# Mutating a minibinder against a death-on-curing family toxin

The target is a type II toxin-antitoxin system death-on-curing family toxin from an unclassified Carboxydocella, possibly a single domain of it.

Target sequence: MKVLNIEQLLFLHFSIIEATGGSHGLRDLGLLKAAVARPWAGFGEVEFYPEIYDKAAVLTHSIINNHPFIDGNKRTGIAVGVLTLKINNINFKVDQEEMVRFVMQIAQGQVDWPQIAKWFRRHSCISRS

Starting binder sequence: MSKRVKKVLKEIKKFNKKIKKIRKKAKKSGGNLKDFLDVNFGSHILKIVDLNFELLEALEEED

All structures and binding effects here are computed estimates, and none has been tested experimentally.

## I45G and F53S

The starting binder is the reference until a mutant outperforms it. In its second helix, Ile45 touches the target's Arg75 and Ala79, and Phe53 touches Leu83, Lys86 and Ile87. Do I45G and F53S improve predicted recognition?

No, predicted recognition worsens greatly, and the reference stays. No reliable bound arrangement emerges. Both mutations remove hydrophobic surface, and glycine may also loosen the helix.

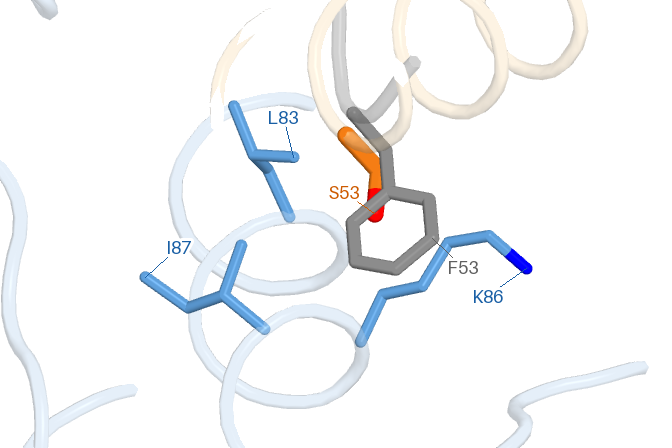
F53S beside target Leu83, Lys86 and Ile87, with the old side chain gray, the new one orange and target residues blue. Each close-up shows one of several predicted models, with close polar atoms joined by dashes; the description keeps to bonds found in a majority of the models.

## F41S and E60F

Binder Phe41 rests against target Thr20 and Arg75, while binder Glu60 forms a salt bridge with Lys2. Is F41S with E60F favourable or unfavourable for binding?

Neither; the prediction is neutral, and the reference stands. Ser41 has no lasting contact, Phe60 only grazes Lys2, and binder Val49 gains Lys86. Neither the original ring nor the salt bridge seems essential.

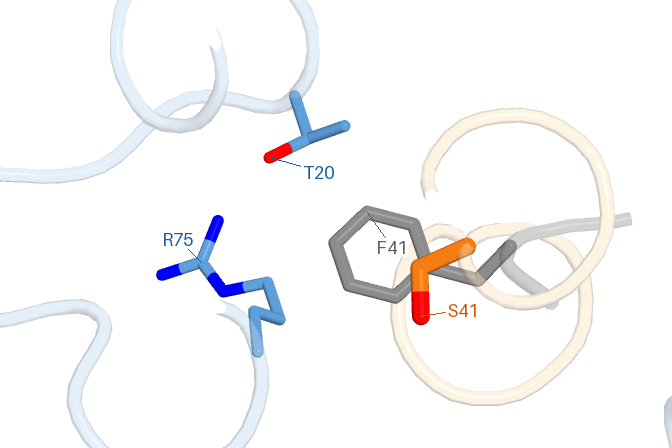
F41S with target Thr20 and Arg75.

## G31Q and F53E

Binder Gly31 lies in a loop without steady target contact, whereas Phe53 covers target Leu83, Lys86 and Ile87. Is the G31Q/F53E mutant a stronger or weaker binder than the reference?

Neither; it is predicted to bind equivalently and is set aside. Gln31 remains unengaged, and Glu53 touches only Lys86, forming a salt bridge. That charge pairing, with shifts in packing elsewhere, may offset the lost ring.

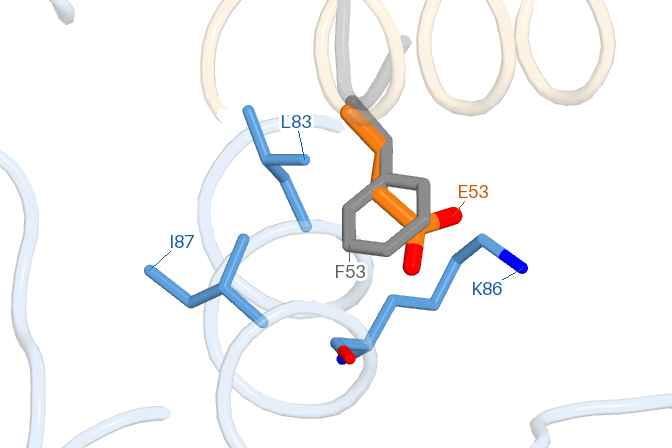
F53E with target Leu83, Lys86 and Ile87.

## F53M and L56M

Binder Phe53 and Leu56 share target Leu83; the former also meets Lys86 and Ile87, the latter Gln8. Is a colleague right that F53M with L56M binds more poorly?

No, predicted binding is comparable, so the reference remains. Met53 gives up Ile87, but Met56 picks it up. The flexible methionines apparently cover the same patch between them.

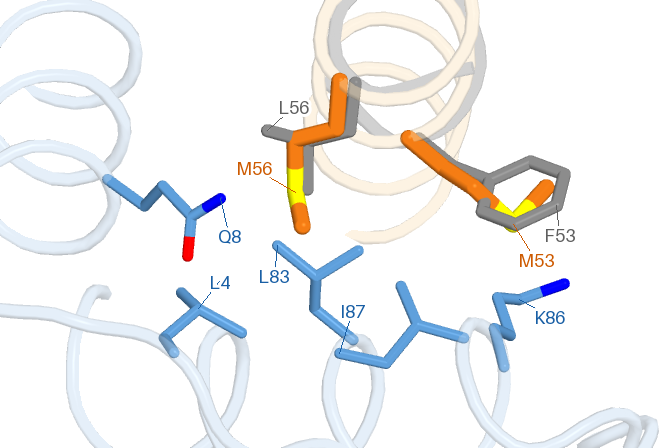
F53M and L56M with target Leu4, Gln8, Leu83, Lys86 and Ile87.

## R23H and N52L

Arg23, in the binder's first helix, touches target Thr20 and hydrogen-bonds to the Ala19 backbone. Binder Asn52 touches Leu12 and hydrogen-bonds to Ser15. Do R23H and N52L confer better recognition?

No, modelled recognition worsens, and the mutant is dropped. Its placement on the target is uncertain. Histidine may be too short to reach Ala19, but its effect cannot be separated from that of Leu52.

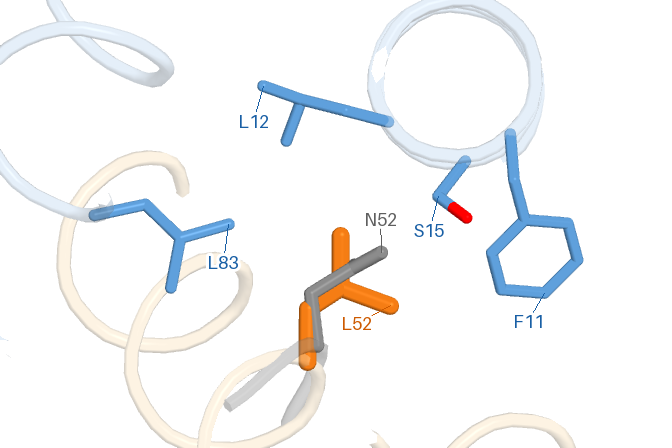
N52L with target Phe11, Leu12, Ser15 and Leu83.

## F41L and D50P

Binder Phe41 contacts target Thr20 and Arg75, and binder Asp50 pairs with Lys86. Is F41L with D50P favourable or unfavourable?

Strongly unfavourable for predicted binding, so neither is kept. The model finds no dependable complex. Since position 41 tolerated serine, proline is the likelier cause: it removes a salt bridge and interrupts backbone hydrogen bonding in the main binding helix.

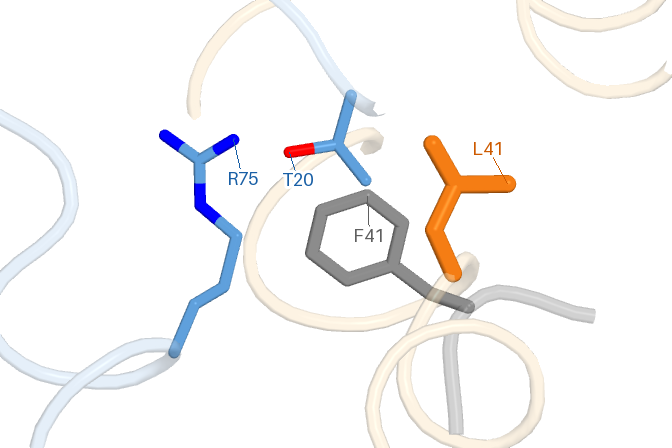
F41L with target Thr20 and Arg75.

## L37E and F53D

Leu37, in the binder's second helix, makes no steady contact, while Phe53 meets target Leu83, Lys86 and Ile87. Does L37E with F53D give a stronger binder or a weaker one?

Neither; computed binding is equivalent, and the reference holds. Glu37 stays unengaged, and Asp53 retains Leu83 and Lys86. Position 53 appears not to need a hydrophobic side chain.

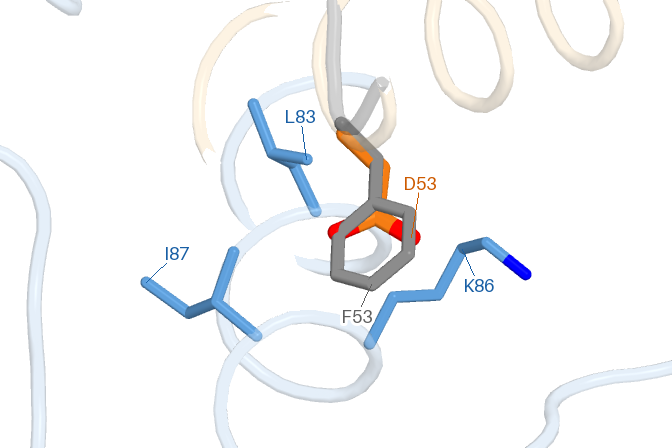
F53D with target Leu83, Lys86 and Ile87.

## K13F and N52H

Lys13, in the binder's first helix, has no lasting target contact. Binder Asn52 touches target Leu12 and hydrogen-bonds to Ser15. Is it true that the K13F/N52H mutant binds more poorly?

No, it is predicted to bind far more strongly and becomes the reference. Phe13 and His52 both reach target Phe11, as does binder Leu9. His52 keeps Leu12 and the Ser15 hydrogen bond, and binder Asn16 adds another to Ser15. Enclosing Phe11 probably outweighs a few contacts lost elsewhere, though the credit cannot be divided between the mutations.

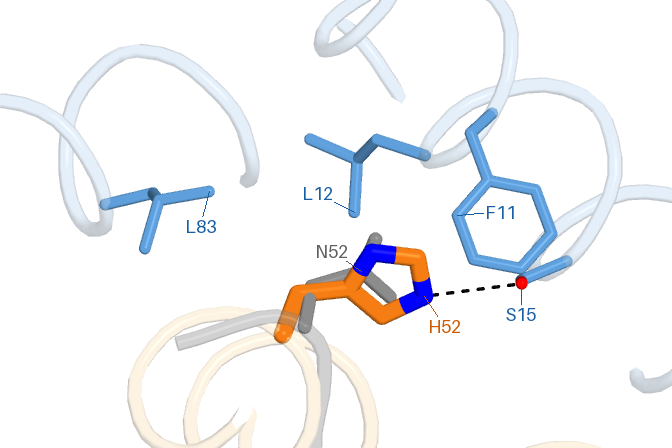
N52H with target Phe11, Leu12, Ser15 and Leu83.

## H44I and H52F

Binder His44 brushes target Thr20, while His52 lies against Phe11, Leu12 and Ser15, hydrogen-bonding to the serine. Do H44I and H52F improve recognition?

No; predicted recognition is unaffected, and the K13F/N52H reference stays. Ile44 still only skims Thr20. Phe52 loses the hydrogen bond but keeps those neighbours and adds Leu83, suggesting that ring packing can substitute for the bond.

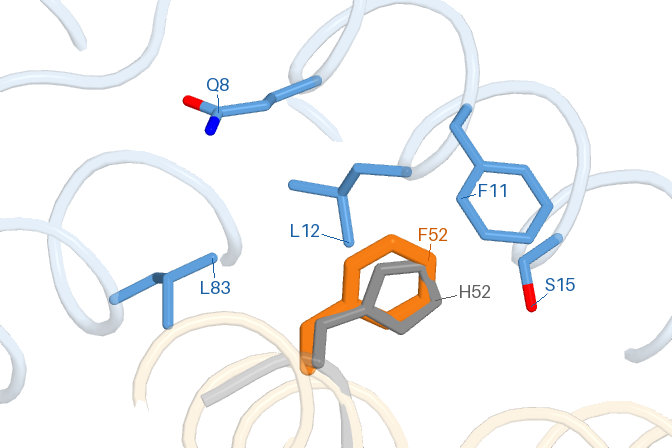
H52F with target Gln8, Phe11, Leu12, Ser15 and Leu83.

## N16Q and I45M

Binder Asn16 hydrogen-bonds to target Ser15 and touches Ala19. Binder Ile45 meets target Ile16, Arg75 and Ala79. Is N16Q with I45M favourable or unfavourable?

Unfavourable in the prediction, so both are discarded. Gln16 keeps the hydrogen bond and adds Glu18, but Met45 loses Ala79 and binder Phe53 loses Leu83. These longer, more flexible side chains may fit less snugly, though the contacts do not settle the cause.

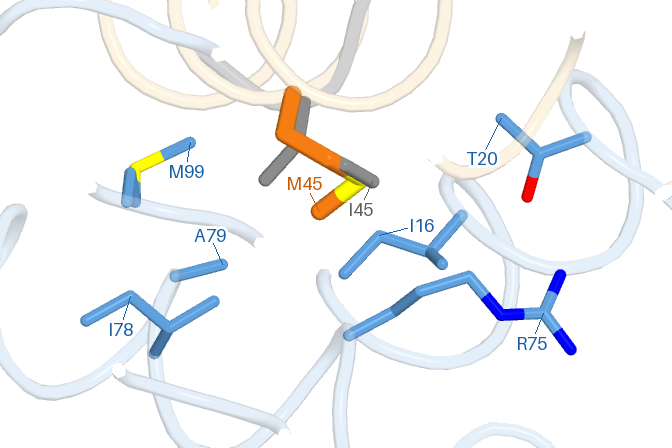
I45M with target Ile16, Thr20, Arg75, Ile78, Ala79 and Met99.

## F41W and V49I

In the reference, Phe41 touches target Arg75 and Val100, and Val49 touches Ala79, Val82 and Leu83. Is the F41W/V49I mutant stronger or weaker?

It is a stronger binder in the model and becomes the reference. Both positions keep their partners, while Trp41 adds Ile78 and Val103, and Ile49 adds Lys86. The larger side chains probably fill this mostly hydrophobic surface better, although neither is tested alone.

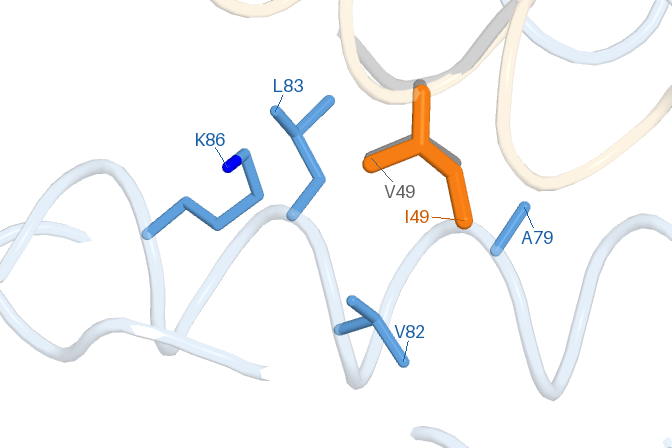
V49I with target Ala79, Val82, Leu83 and Lys86.

## N16I and F53E

Binder Asn16 touches target Ala19 and hydrogen-bonds to Ser15; Phe53 spans Leu83, Lys86 and Ile87. Is a colleague correct to expect poorer binding from N16I with F53E?

No, modelled binding is comparable, and neither is adopted. Ile16 lies against Ser15, Glu18 and Ala19, Glu53 again forms a salt bridge with Lys86, and binder Phe13 gains Phe14. These gains may balance the lost hydrogen bond and ring.

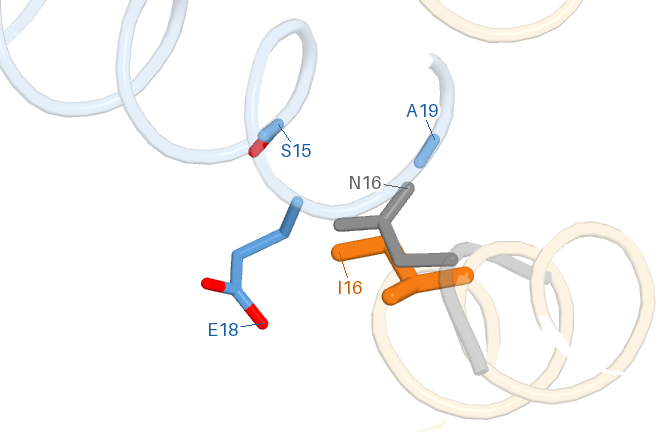
N16I with target Ser15, Glu18 and Ala19.

## I45L and E60D

Binder Ile45 now touches target Ile16 and Arg75, and Glu60 pairs with Lys2. Do I45L and E60D enhance recognition?

No; computed recognition is unchanged, as is the reference. Leu45 adds Ala79 while binder Trp41 loses Ile78, plausibly an even trade. Asp60 preserves the salt bridge.

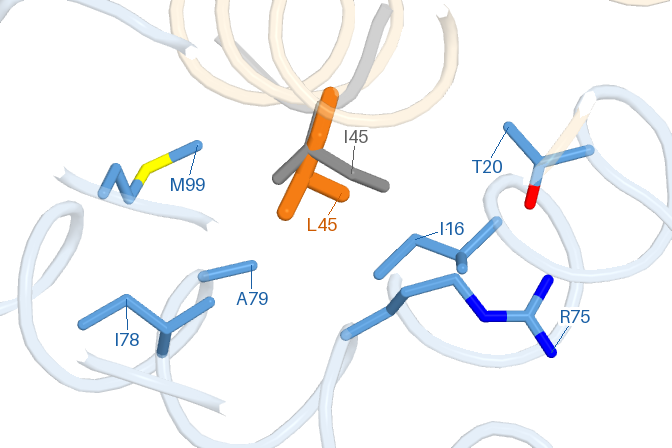
I45L with target Ile16, Thr20, Arg75, Ile78, Ala79 and Met99.

## D38S and F53K

Asp38, in the binder's second helix, just grazes target Val100, while Phe53 contacts Leu83, Lys86 and Ile87. Is D38S with F53K favourable or unfavourable?

Neither; it looks neutral in the model and is not retained. Ser38 has no steady partner, and Lys53 touches only Lys86. Tolerance of either charge suggests that position 53 contributes little specificity.

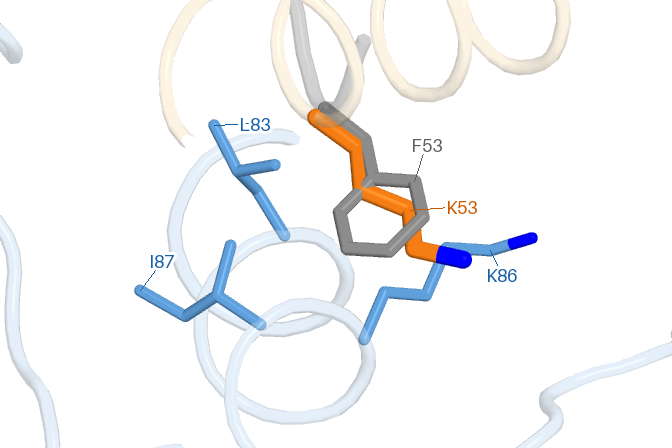
F53K with target Leu83, Lys86 and Ile87.

## L55I and E60D

Leu55, in the binder's second helix, rests against target Phe11, and Glu60 pairs with Lys2. Does L55I with E60D make a stronger or weaker binder?

A weaker one is predicted, so the reference stays. Asp60 keeps the salt bridge, but both Ile55 and binder Phe13 lose Phe11. Since E60D appeared in a neutral mutant, L55I is the likelier cause: branching nearer the backbone may disturb the cluster around Phe11.

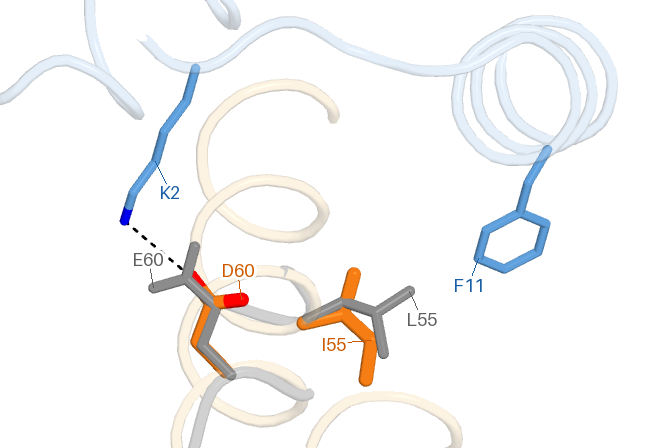
L55I and E60D with target Phe11 and Lys2.

## I12L and F53L

Ile12, in the binder's first helix, touches target Phe11, and Phe53 touches Leu83, Lys86 and Ile87. Is a colleague right that I12L with F53L binds more poorly?

Yes, the prediction agrees, and the mutant is dropped. Both leucines keep their partners, yet binder Asn16 loses its hydrogen bond to Ser15 and His52 no longer presses against that serine. Given the tolerance at position 53, Leu12 may be shifting the first helix.

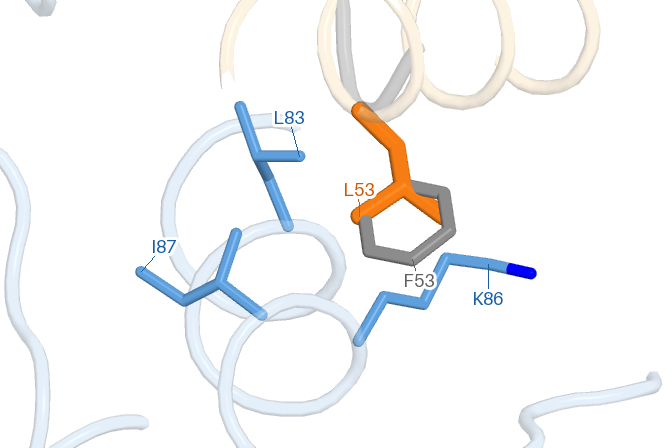
F53L with target Leu83, Lys86 and Ile87.

## What this target wants from a binder

The best design carries K13F, N52H, F41W and V49I. It is predicted to bind far better than the starting binder, with a confidently modelled interface.

Final binder sequence: MSKRVKKVLKEIFKFNKKIKKIRKKAKKSGGNLKDFLDVNWGSHILKIIDLHFELLEALEEED

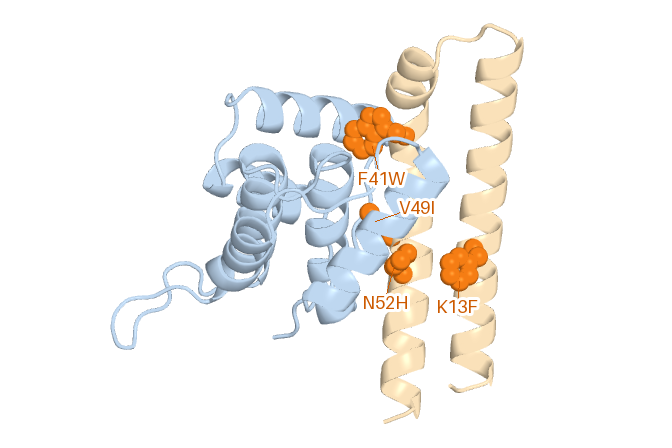
The final complex, with the target pale blue, the binder pale orange and the mutated side chains as orange spheres.

The predictions favor enclosing target Phe11 with binder Leu9, Ile12, Phe13, Leu55 and a ring at position 52, either histidine or phenylalanine. Along the second helix, they favor ample hydrophobic side chains: Trp41 against target Arg75, Ile78, Val100 and Val103, isoleucine or leucine at 45 against Ile16 and Arg75, and Ile49 against Ala79, Val82 and Leu83.

Polar contacts complete the modelled interface: binder Asn16 with target Ser15, Arg23 with the Glu18 and Ala19 backbone, and Asp50 with Lys86. Binder positions 53 and 60 appear permissive.

The predictions argue against glycine or proline in the middle of the binding helix, and against swapping leucine and isoleucine beside Phe11. They also suggest caution with histidine at 23, leucine at 52, glutamine at 16 and methionine at 45. Because every mutant carries two mutations, these position-by-position preferences remain inferences.